Substitutions in a nanobody against a bacterial DUF1508 protein

The binder, a nanobody, covers a surface of β-strands and adjoining loops on a bacterial DUF1508 domain-containing protein. Leucine, valine, methionine and tyrosine side chains lie there among polar and charged neighbours. Every structure and binding effect described here is computed rather than measured.

Target sequence: MAKFVISRSTNAQYYFTFHGDNGERMLLSEMYVTKQSAINGAGAAKAASPYDKNYSRLTASNNQPYFLLKAENGQVLGVSETYSSTYARDTAIDTMKRTAPSASIVDNT

Starting nanobody: QVQLQESGGGLVQAGGSLRLSCAAAGRTSNIYAMGWFRQAPGKEREFVGTMNFIFDSTYYADSVKGRFIISRDNAKNTVYLQMNSLKPEDTAVYYCAALDFRNLRYDGYSYWGQGTQVTVSS

Here is the predicted structure of the unmutated complex.
Amino acid sequence: MAKFVISRSTNAQYYFTFHGDNGERMLLSEMYVTKQSAINGAGAAKAASPYDKNYSRLTASNNQPYFLLKAENGQVLGVSETYSSTYARDTAIDTMKRTAPSASIVDNT
Amino acid sequence: QVQLQESGGGLVQAGGSLRLSCAAAGRTSNIYAMGWFRQAPGKEREFVGTMNFIFDSTYYADSVKGRFIISRDNAKNTVYLQMNSLKPEDTAVYYCAALDFRNLRYDGYSYWGQGTQVTVSS
């Protein structure tokens, strides 16, 4: 089941990841000082997730595609893994647009 | 593959300052964060601080917050640790570490340097 997961880092800060229906991590947030800020960040990512305009499609210098999810104001909410092709990256974006808007936020701290 | 090389360690008196460098070589385009850890003799390795290049943000352990500053030189793929107001408790081997896009979590650094010794005398 697709979900946003709140986790605690090794430096005792908080972050969220988005997991697809098969459990793979698809998006990584920044670190937050408080758990509530990570929860709020996940909520912002969930709200931004249905809209294609909020996805920035990028290529690392080794020619591996990835994407960012941004808020309406341009703030980066999360970063993807790299993909083997632009088709795989774009397929992952489509999956996220379909599944993330209704995904629950789970506290795994 | 990424290679990390720390430099700038040495002996300094308490209250002094030191700047460590970590140069990254190899496939550095996949690195989205670089950070610093330290290990004192007989103790577990501990987090010092990290800079995330995607979010343009820094994070510090409470023990060093306000005294240590991480900065970056993109032109040279180098991250710095400016250590101010040093205390004997800061004595440790300091390690540079990096996260890449294959690891979407903050608890598993992908690459590590060999370390540089910092000794703070009273």
């Amino acid at each position: 089941m697709a979900k946003f997961v709140i986790s605690r880092s090794t430096n005792a800060q908080y972050y969220f990841t988005f997991h697809g229906d098969n459990g793979e991590r698809m998006l990584l947030s920044e670190m937050y000082v408080t758990k509530q800020s990570a929860i709020n960040g996940a909520g912002a990512a969930k709200a931004a997730s249905p809209y294609d305009k909020n996805y920035s499609r990028l290529t690392a210098s080794n020619n591996q595609p990835y994407f960012l999810l941004k808020a309406e104001n341009g703030q980066v909410l999360g970063v993807s893994e790299t993909y083997s092709s632009t088709y795989a990256r774009d397929t992952a974006i489509d999956t996220m647009k379909r599944t993330a808007p209704s995904a629950s936020i789970v506290d795994n701290t | 593959q990424v290679q990390l090389q720390e430099s700038g360690g040495g002996l300094v008196q308490a209250g002094g300052s030191l700047r460590l460098s970590c140069a990254a070589a190899g496939r550095t385009s996949n690195i989205y964060a670089m950070g610093w850890f330290r290990q004192a003799p007989g103790k577990e390795r501990e987090f010092v601080g990290t800079m995330n290049f995607i979010f343009d943000s820094t994070y510090y352990a409470d023990s060093v917050k306000g005294r240590f500053i991480i900065s970056r030189d993109n032109a040279k793929n180098t991250v710095y640790l400016q250590m101010n107001s040093l205390k004997p408790e800061d004595t440790a081997v300091y390690y540079c570490a990096a996260l890449d896009f294959r690891n979407l979590r903050y608890d598993g650094y992908s690459y590590w340097g060999q370390g540089t010794q910092v000794t703070v005398s009273s």

Numbering runs sequentially along each chain and follows no antibody scheme. Each mutant is made from the best design so far and compared with it, and its substitutions are carried forward only where stated.

Q: Does S29G compromise recognition of the target?

A: No, predicted recognition is essentially unaffected. Binder Ser29, in CDR1, rests against target Ser61, whereas glycine only grazes that loop. The contact appears to matter little here, and serine stays.

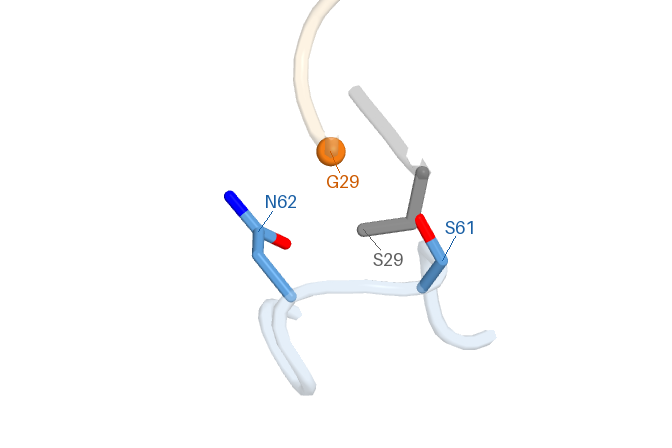
S29G beside target Ser61 and Asn62, with the old side chain gray, the new one orange and target residues blue. Each close-up shows one of several predicted models, with close polar atoms joined by dashes; the text counts only contacts that most of the models share.

Q: What does F55Y do to the interaction with the target?

A: It is predicted to loosen the interaction greatly. Phe55, in CDR2, lies against target Ser29, Glu30, Val76, Gly78 and Val79. The tyrosine mutant cannot be placed reliably on the target, so its contacts are unknown. The site may lack room or a hydrogen-bond partner for the added hydroxyl.

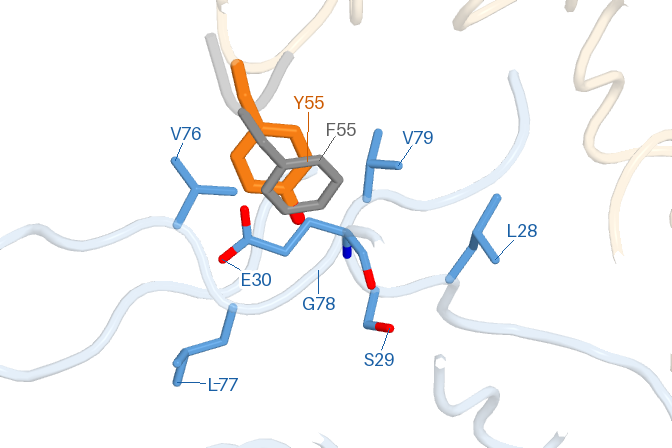
F55Y with target Ser29, Glu30, Val76, Gly78 and Val79.

Q: In terms of binding, is N30S an improvement or a regression over the best design so far?

A: A predicted improvement, and it is carried forward. Asn30, in CDR1, hydrogen-bonds to target Asn62, while the shorter serine makes no lasting contact. The contacts do not explain the gain.

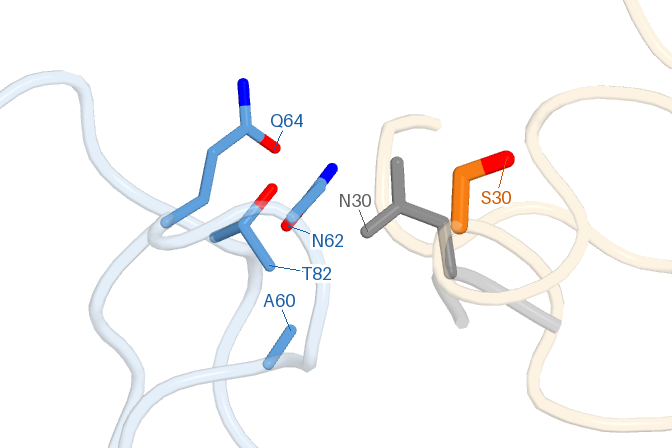
N30S near target Ala60, Asn62, Gln64 and Thr82.

Q: Does R105K compromise recognition of the target?

A: Yes, predicted recognition is severely compromised. Arg105, in CDR3, sits near target Arg25 despite their like charges. Lysine keeps the charge and only brushes target Tyr15 and Arg25. Binder Leu104 loses target Ser80, but contacts form elsewhere, so the size of the loss is unexplained.

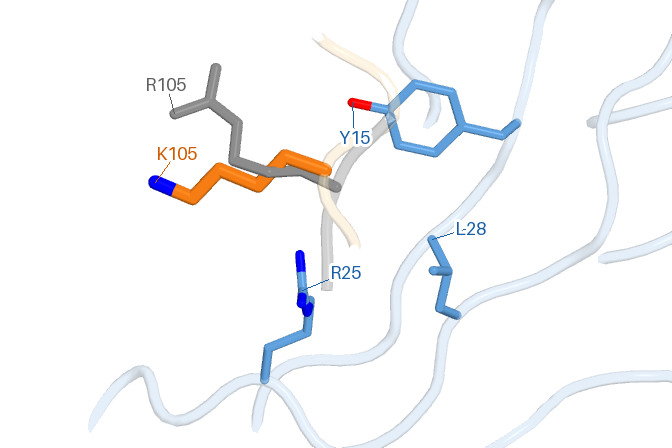
R105K beside target Tyr15, Arg25 and Leu28.

Q: What does R105G/Y109F do to the interaction?

A: It loosens the modelled interaction. In CDR3, glycine removes the like charge near target Arg25, and position 109, previously without a steady partner, skims target Thr10. Target Arg25 gains a salt bridge to binder Asp107 and a hydrogen bond to the binder's Leu104 backbone. Glycine's flexibility might outweigh these gains, but neither substitution is tested alone.

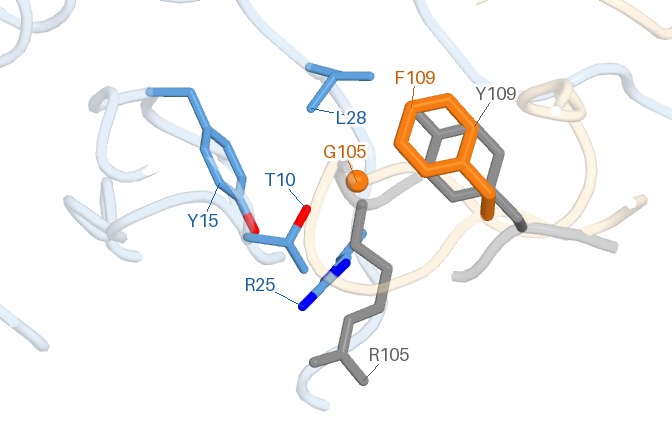
R105G/Y109F with target Thr10, Tyr15, Arg25 and Leu28.

Q: Is L104I/Y106F an improvement or a regression in binding?

A: A large predicted regression. In CDR3, Leu104 spans target Arg25 through Leu28, plus Ser80 and Glu81; isoleucine keeps only Leu28. Binder Tyr106 contacts target Tyr15, Leu28, Glu30 and Met31 and hydrogen-bonds to the target's Ser29 backbone; phenylalanine keeps only Met31. Binder Tyr32 and Tyr59 also lose contacts. The altered branching, the missing hydroxyl or both could be responsible.

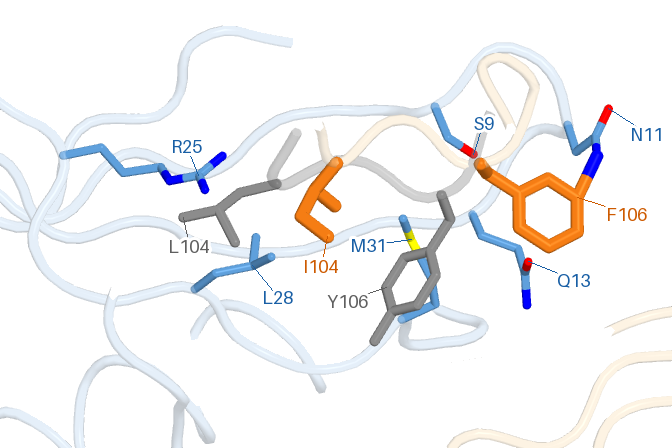
L104I/Y106F near target Arg25, Leu28 and Met31, with the old binder laid onto the new pose.

Q: Does Y32V compromise recognition of the target?

A: Yes, recognition is predicted to suffer badly. Binder Tyr32, in CDR1, leans on target Leu28, which valine seems too short to reach. Despite gains elsewhere, binder Leu104 also loses its packing against target Arg25 and Ser80, suggesting that the ring helps position CDR3.

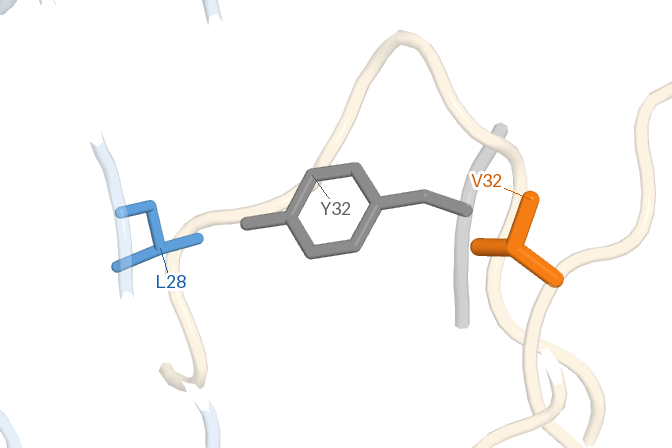
Y32V beside target Leu28.

Q: What does F101L do to the interaction?

A: It tightens the predicted interaction and is carried forward. Phe101, in CDR3, lies against target Glu81 and Thr82. Leucine meets target Tyr66, Val79 and Thr82 and forms a backbone-to-backbone hydrogen bond with Thr82. The smaller hydrophobic side chain may let the loop settle closer. Binder Ser29 also gains hydrogen bonds to target Ser61 and Gln64, and the binder's Leu104 backbone gains one to target Arg25.

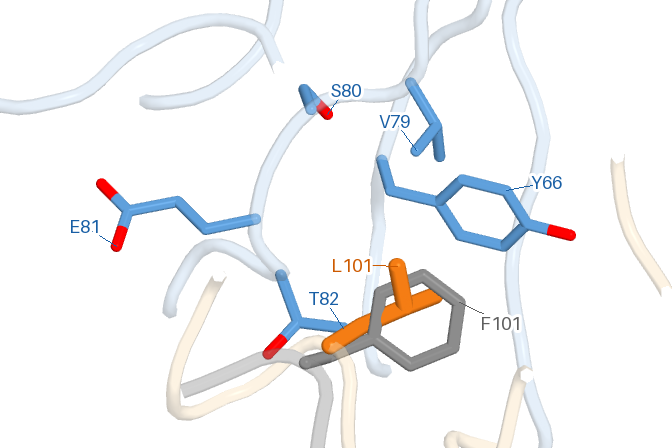
F101L among target Tyr66, Val79, Glu81 and Thr82.

Q: Is R102Y an improvement or a regression over the best design so far?

A: A steep regression in computed binding. Arg102, in CDR3, scarcely reaches target Gln64 and Thr82. Tyrosine contacts target Ala60, Asn62 and Thr82 and hydrogen-bonds to Ser61 and Asn62. Meanwhile binder Ser29 loses its bonds to target Ser61 and Gln64, so the new contacts may displace a better arrangement.

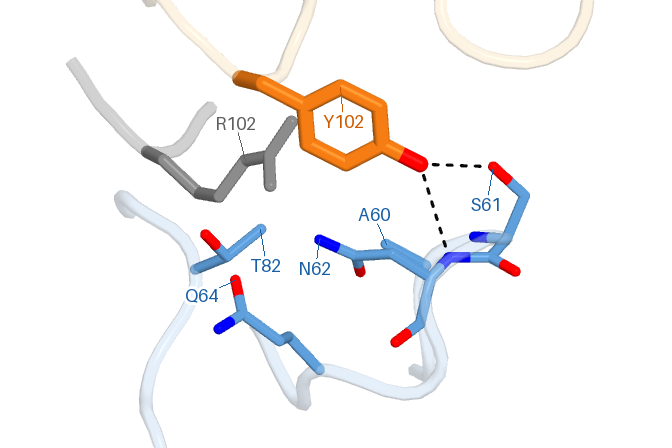
R102Y with target Ala60, Ser61, Asn62 and Thr82.

Q: Does S30D compromise recognition of the target?

A: Yes, modelled recognition falls sharply. Ser30, in CDR1, only grazes target Gln64 and Thr82. Aspartate hydrogen-bonds to target Ser61, and binder Ser29 again loses its bonds to that residue and target Gln64. Competition for this loop, or the cost of partly burying a charge, may be the cause.

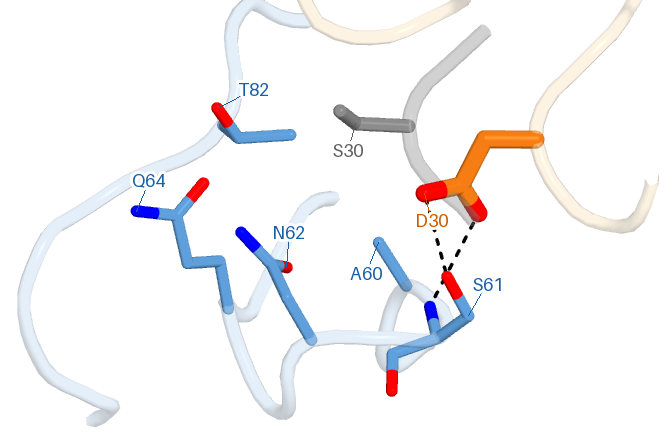
S30D near target Ser61, Gln64 and Thr82.

Q: What does L101H/R102W do to the interaction?

A: It is expected to loosen the interaction markedly. In CDR3, histidine gives up leucine's contact with target Val79 and the backbone bond to Thr82, instead touching Glu81 and bonding to the Ser80 backbone. Tryptophan finds no steady partner where arginine had marginal ones, and binder Ser29 loses target Ser61. A polar ring may suit position 101 poorly, though the two effects cannot be separated.

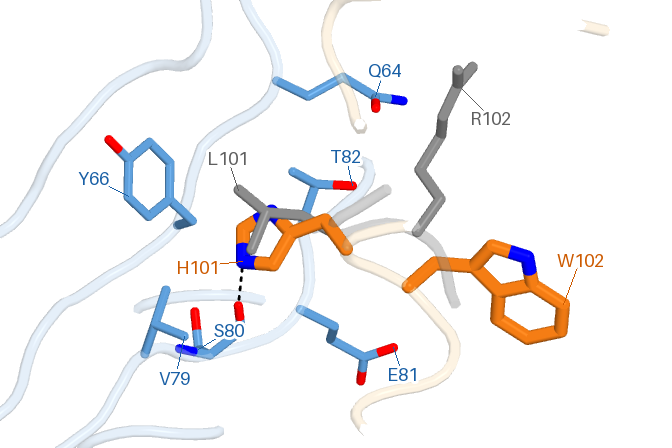
L101H/R102W with target Tyr66, Val79, Ser80 and Thr82.

Q: Is I54V an improvement or a regression in binding?

A: A large predicted regression. Ile54, in CDR2, rests on target Val79, and so does valine. The contacts offer no explanation, although a side chain one carbon smaller may fill the space less well.

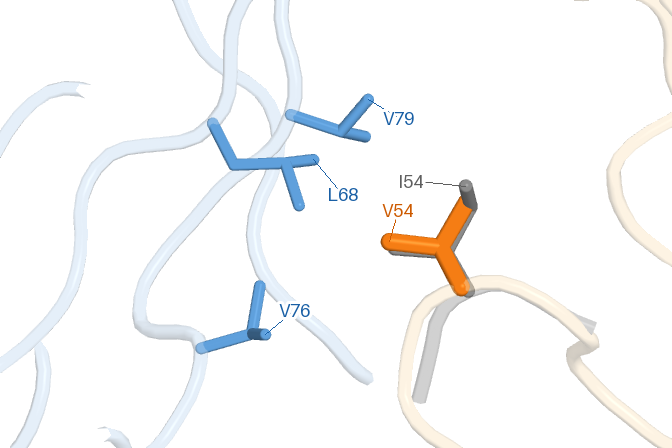
I54V beside target Leu68, Val76 and Val79.

Q: Does S29G/G108T compromise recognition of the target?

A: No, predicted recognition improves, and both substitutions are carried forward. Glycine in CDR1 gives up serine's hydrogen bonds to target Ser61 and Gln64, while CDR3 position 108 has no steady target contact before or after. Threonine might stiffen CDR3, but the contacts do not explain the gain. S29G alone is neutral in an earlier, different background, which cannot settle the credit here.

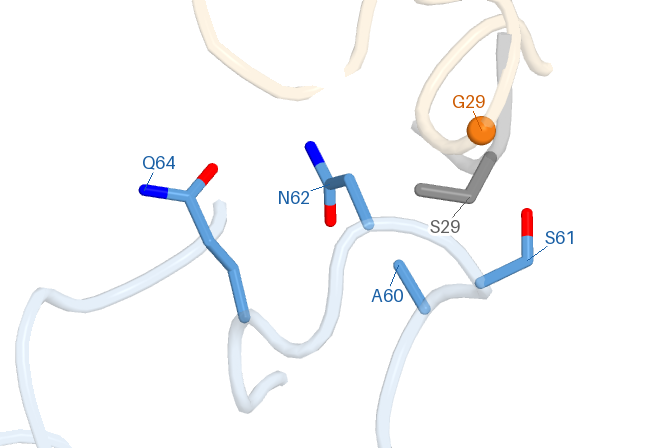
S29G near target Ala60, Ser61, Asn62 and Gln64.

Q: What does Y106T do to the interaction?

A: It greatly loosens the computed interaction. At this CDR3 position, threonine keeps target Leu28 and Met31 but loses Tyr15 and Ser29, including the hydrogen bond to the latter's backbone. Binder Tyr32 also leaves target Leu28, and binder Tyr59 leaves target Met31. The large ring probably helps seat its neighbours.

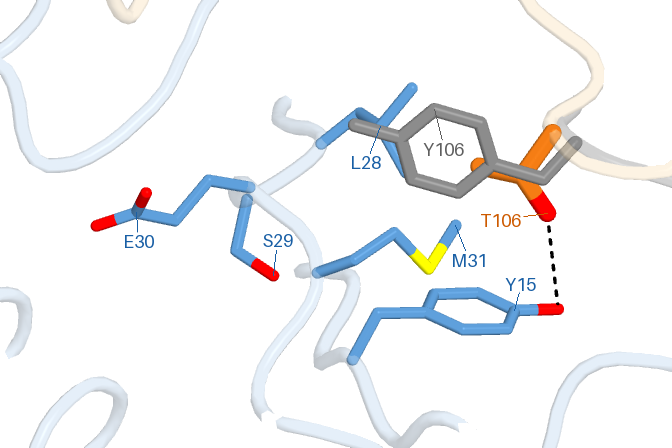
Y106T among target Tyr15, Leu28, Ser29 and Met31.

Q: Is L104W an improvement or a regression over the best design so far?

A: A major regression in predicted binding. Tryptophan keeps this CDR3 leucine's contacts, adds target Met26 and hydrogen-bonds to the target backbone at Val79 and Ser80. However, binder Tyr32 loses target Leu28, binder Leu101 loses target Val79, and binder Tyr59 loses its bond to target Met31. The bulky ring seems to gain contacts at the expense of the wider fit.

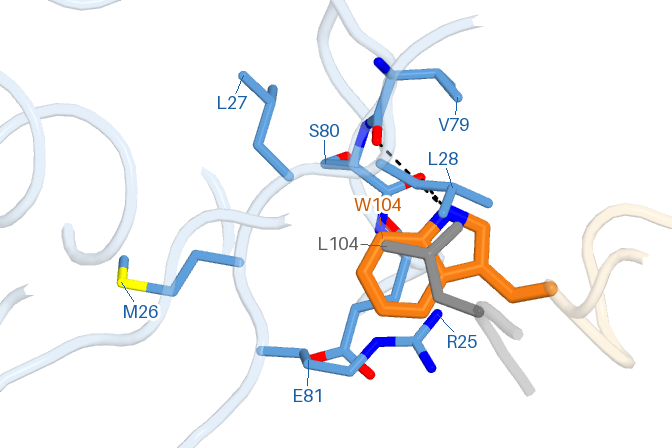
L104W with target Arg25, Met26, Leu28, Val79 and Ser80.

Q: Does Y32R/R105N compromise recognition of the target?

A: No, predicted recognition is about the same, and neither substitution is kept. Arginine in CDR1 only brushes target Leu28, where tyrosine sits firmly, and binder Tyr59 loses target Met31. Asparagine in CDR3 removes the like charge near target Arg25, and binder Tyr59 gains a bond to the target's Asn11 backbone. Gains and losses may cancel.

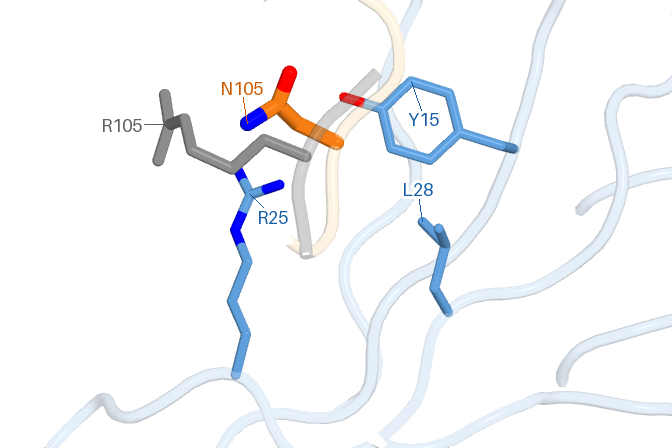
R105N beside target Tyr15, Arg25 and Leu28.

Q: What does G29I/L104F do to the interaction?

A: It is predicted to loosen the interaction severely. In CDR1, where glycine hardly touches the target, Ile29 contacts target Asn62 and bonds through its backbone to Ser61. In CDR3, phenylalanine adds target Met26 and Val79 to leucine's contacts, but binder Tyr59 loses target Met31. This resembles L104W and suggests crowding, though G29I may contribute.

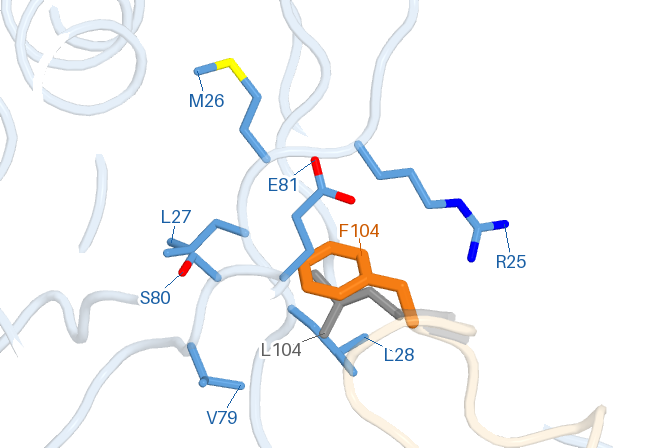
L104F with target Arg25, Met26, Leu28 and Val79.

The best design overall is S29G/N30S/F101L/G108T. It is predicted to bind far better than the starting nanobody, and its interface is modelled with confidence.

Final sequence: QVQLQESGGGLVQAGGSLRLSCAAAGRTGSIYAMGWFRQAPGKEREFVGTMNFIFDSTYYADSVKGRFIISRDNAKNTVYLQMNSLKPEDTAVYYCAALDLRNLRYDTYSYWGQGTQVTVSS

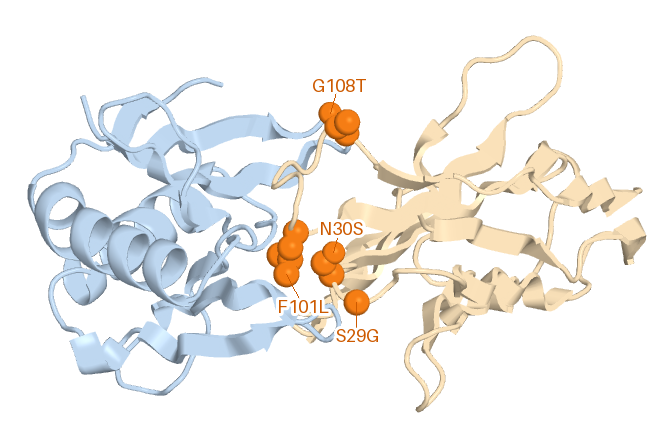
The whole final complex, with the target pale blue, the binder pale orange and side chains that differ from the start as orange spheres.

For this target, the predictions favor closely sized hydrophobic side chains around target Leu28, Met31 and Val79. In CDR3, that means Leu101 against target Tyr66, Val79 and Thr82, Leu104 across target Arg25, Leu27, Leu28, Ser80 and Glu81, and Tyr106 both packing and bonding to the target's Ser29 backbone. In CDR2, Ile54 and Phe55 cover target Val79, while Tyr59 holds target Gln13 and Met31. Binder Tyr32 covers target Leu28, though arginine is tolerated there alongside R105N. At the edge, the favored binder combination is Gly29, Ser30 and Thr108, none of which makes a steady contact.

The predictions disfavor valine at binder positions 32 or 54, threonine at 106, a hydroxyl added to Phe55, a bulky ring at 104 and lysine at 105, so even conservative substitutions can be costly. They also disfavor reaching for the target's Ser61 loop with Asp30 or Tyr102. Extra contacts at one position are a poor guide to predicted binding when the rest of the interface loses its fit.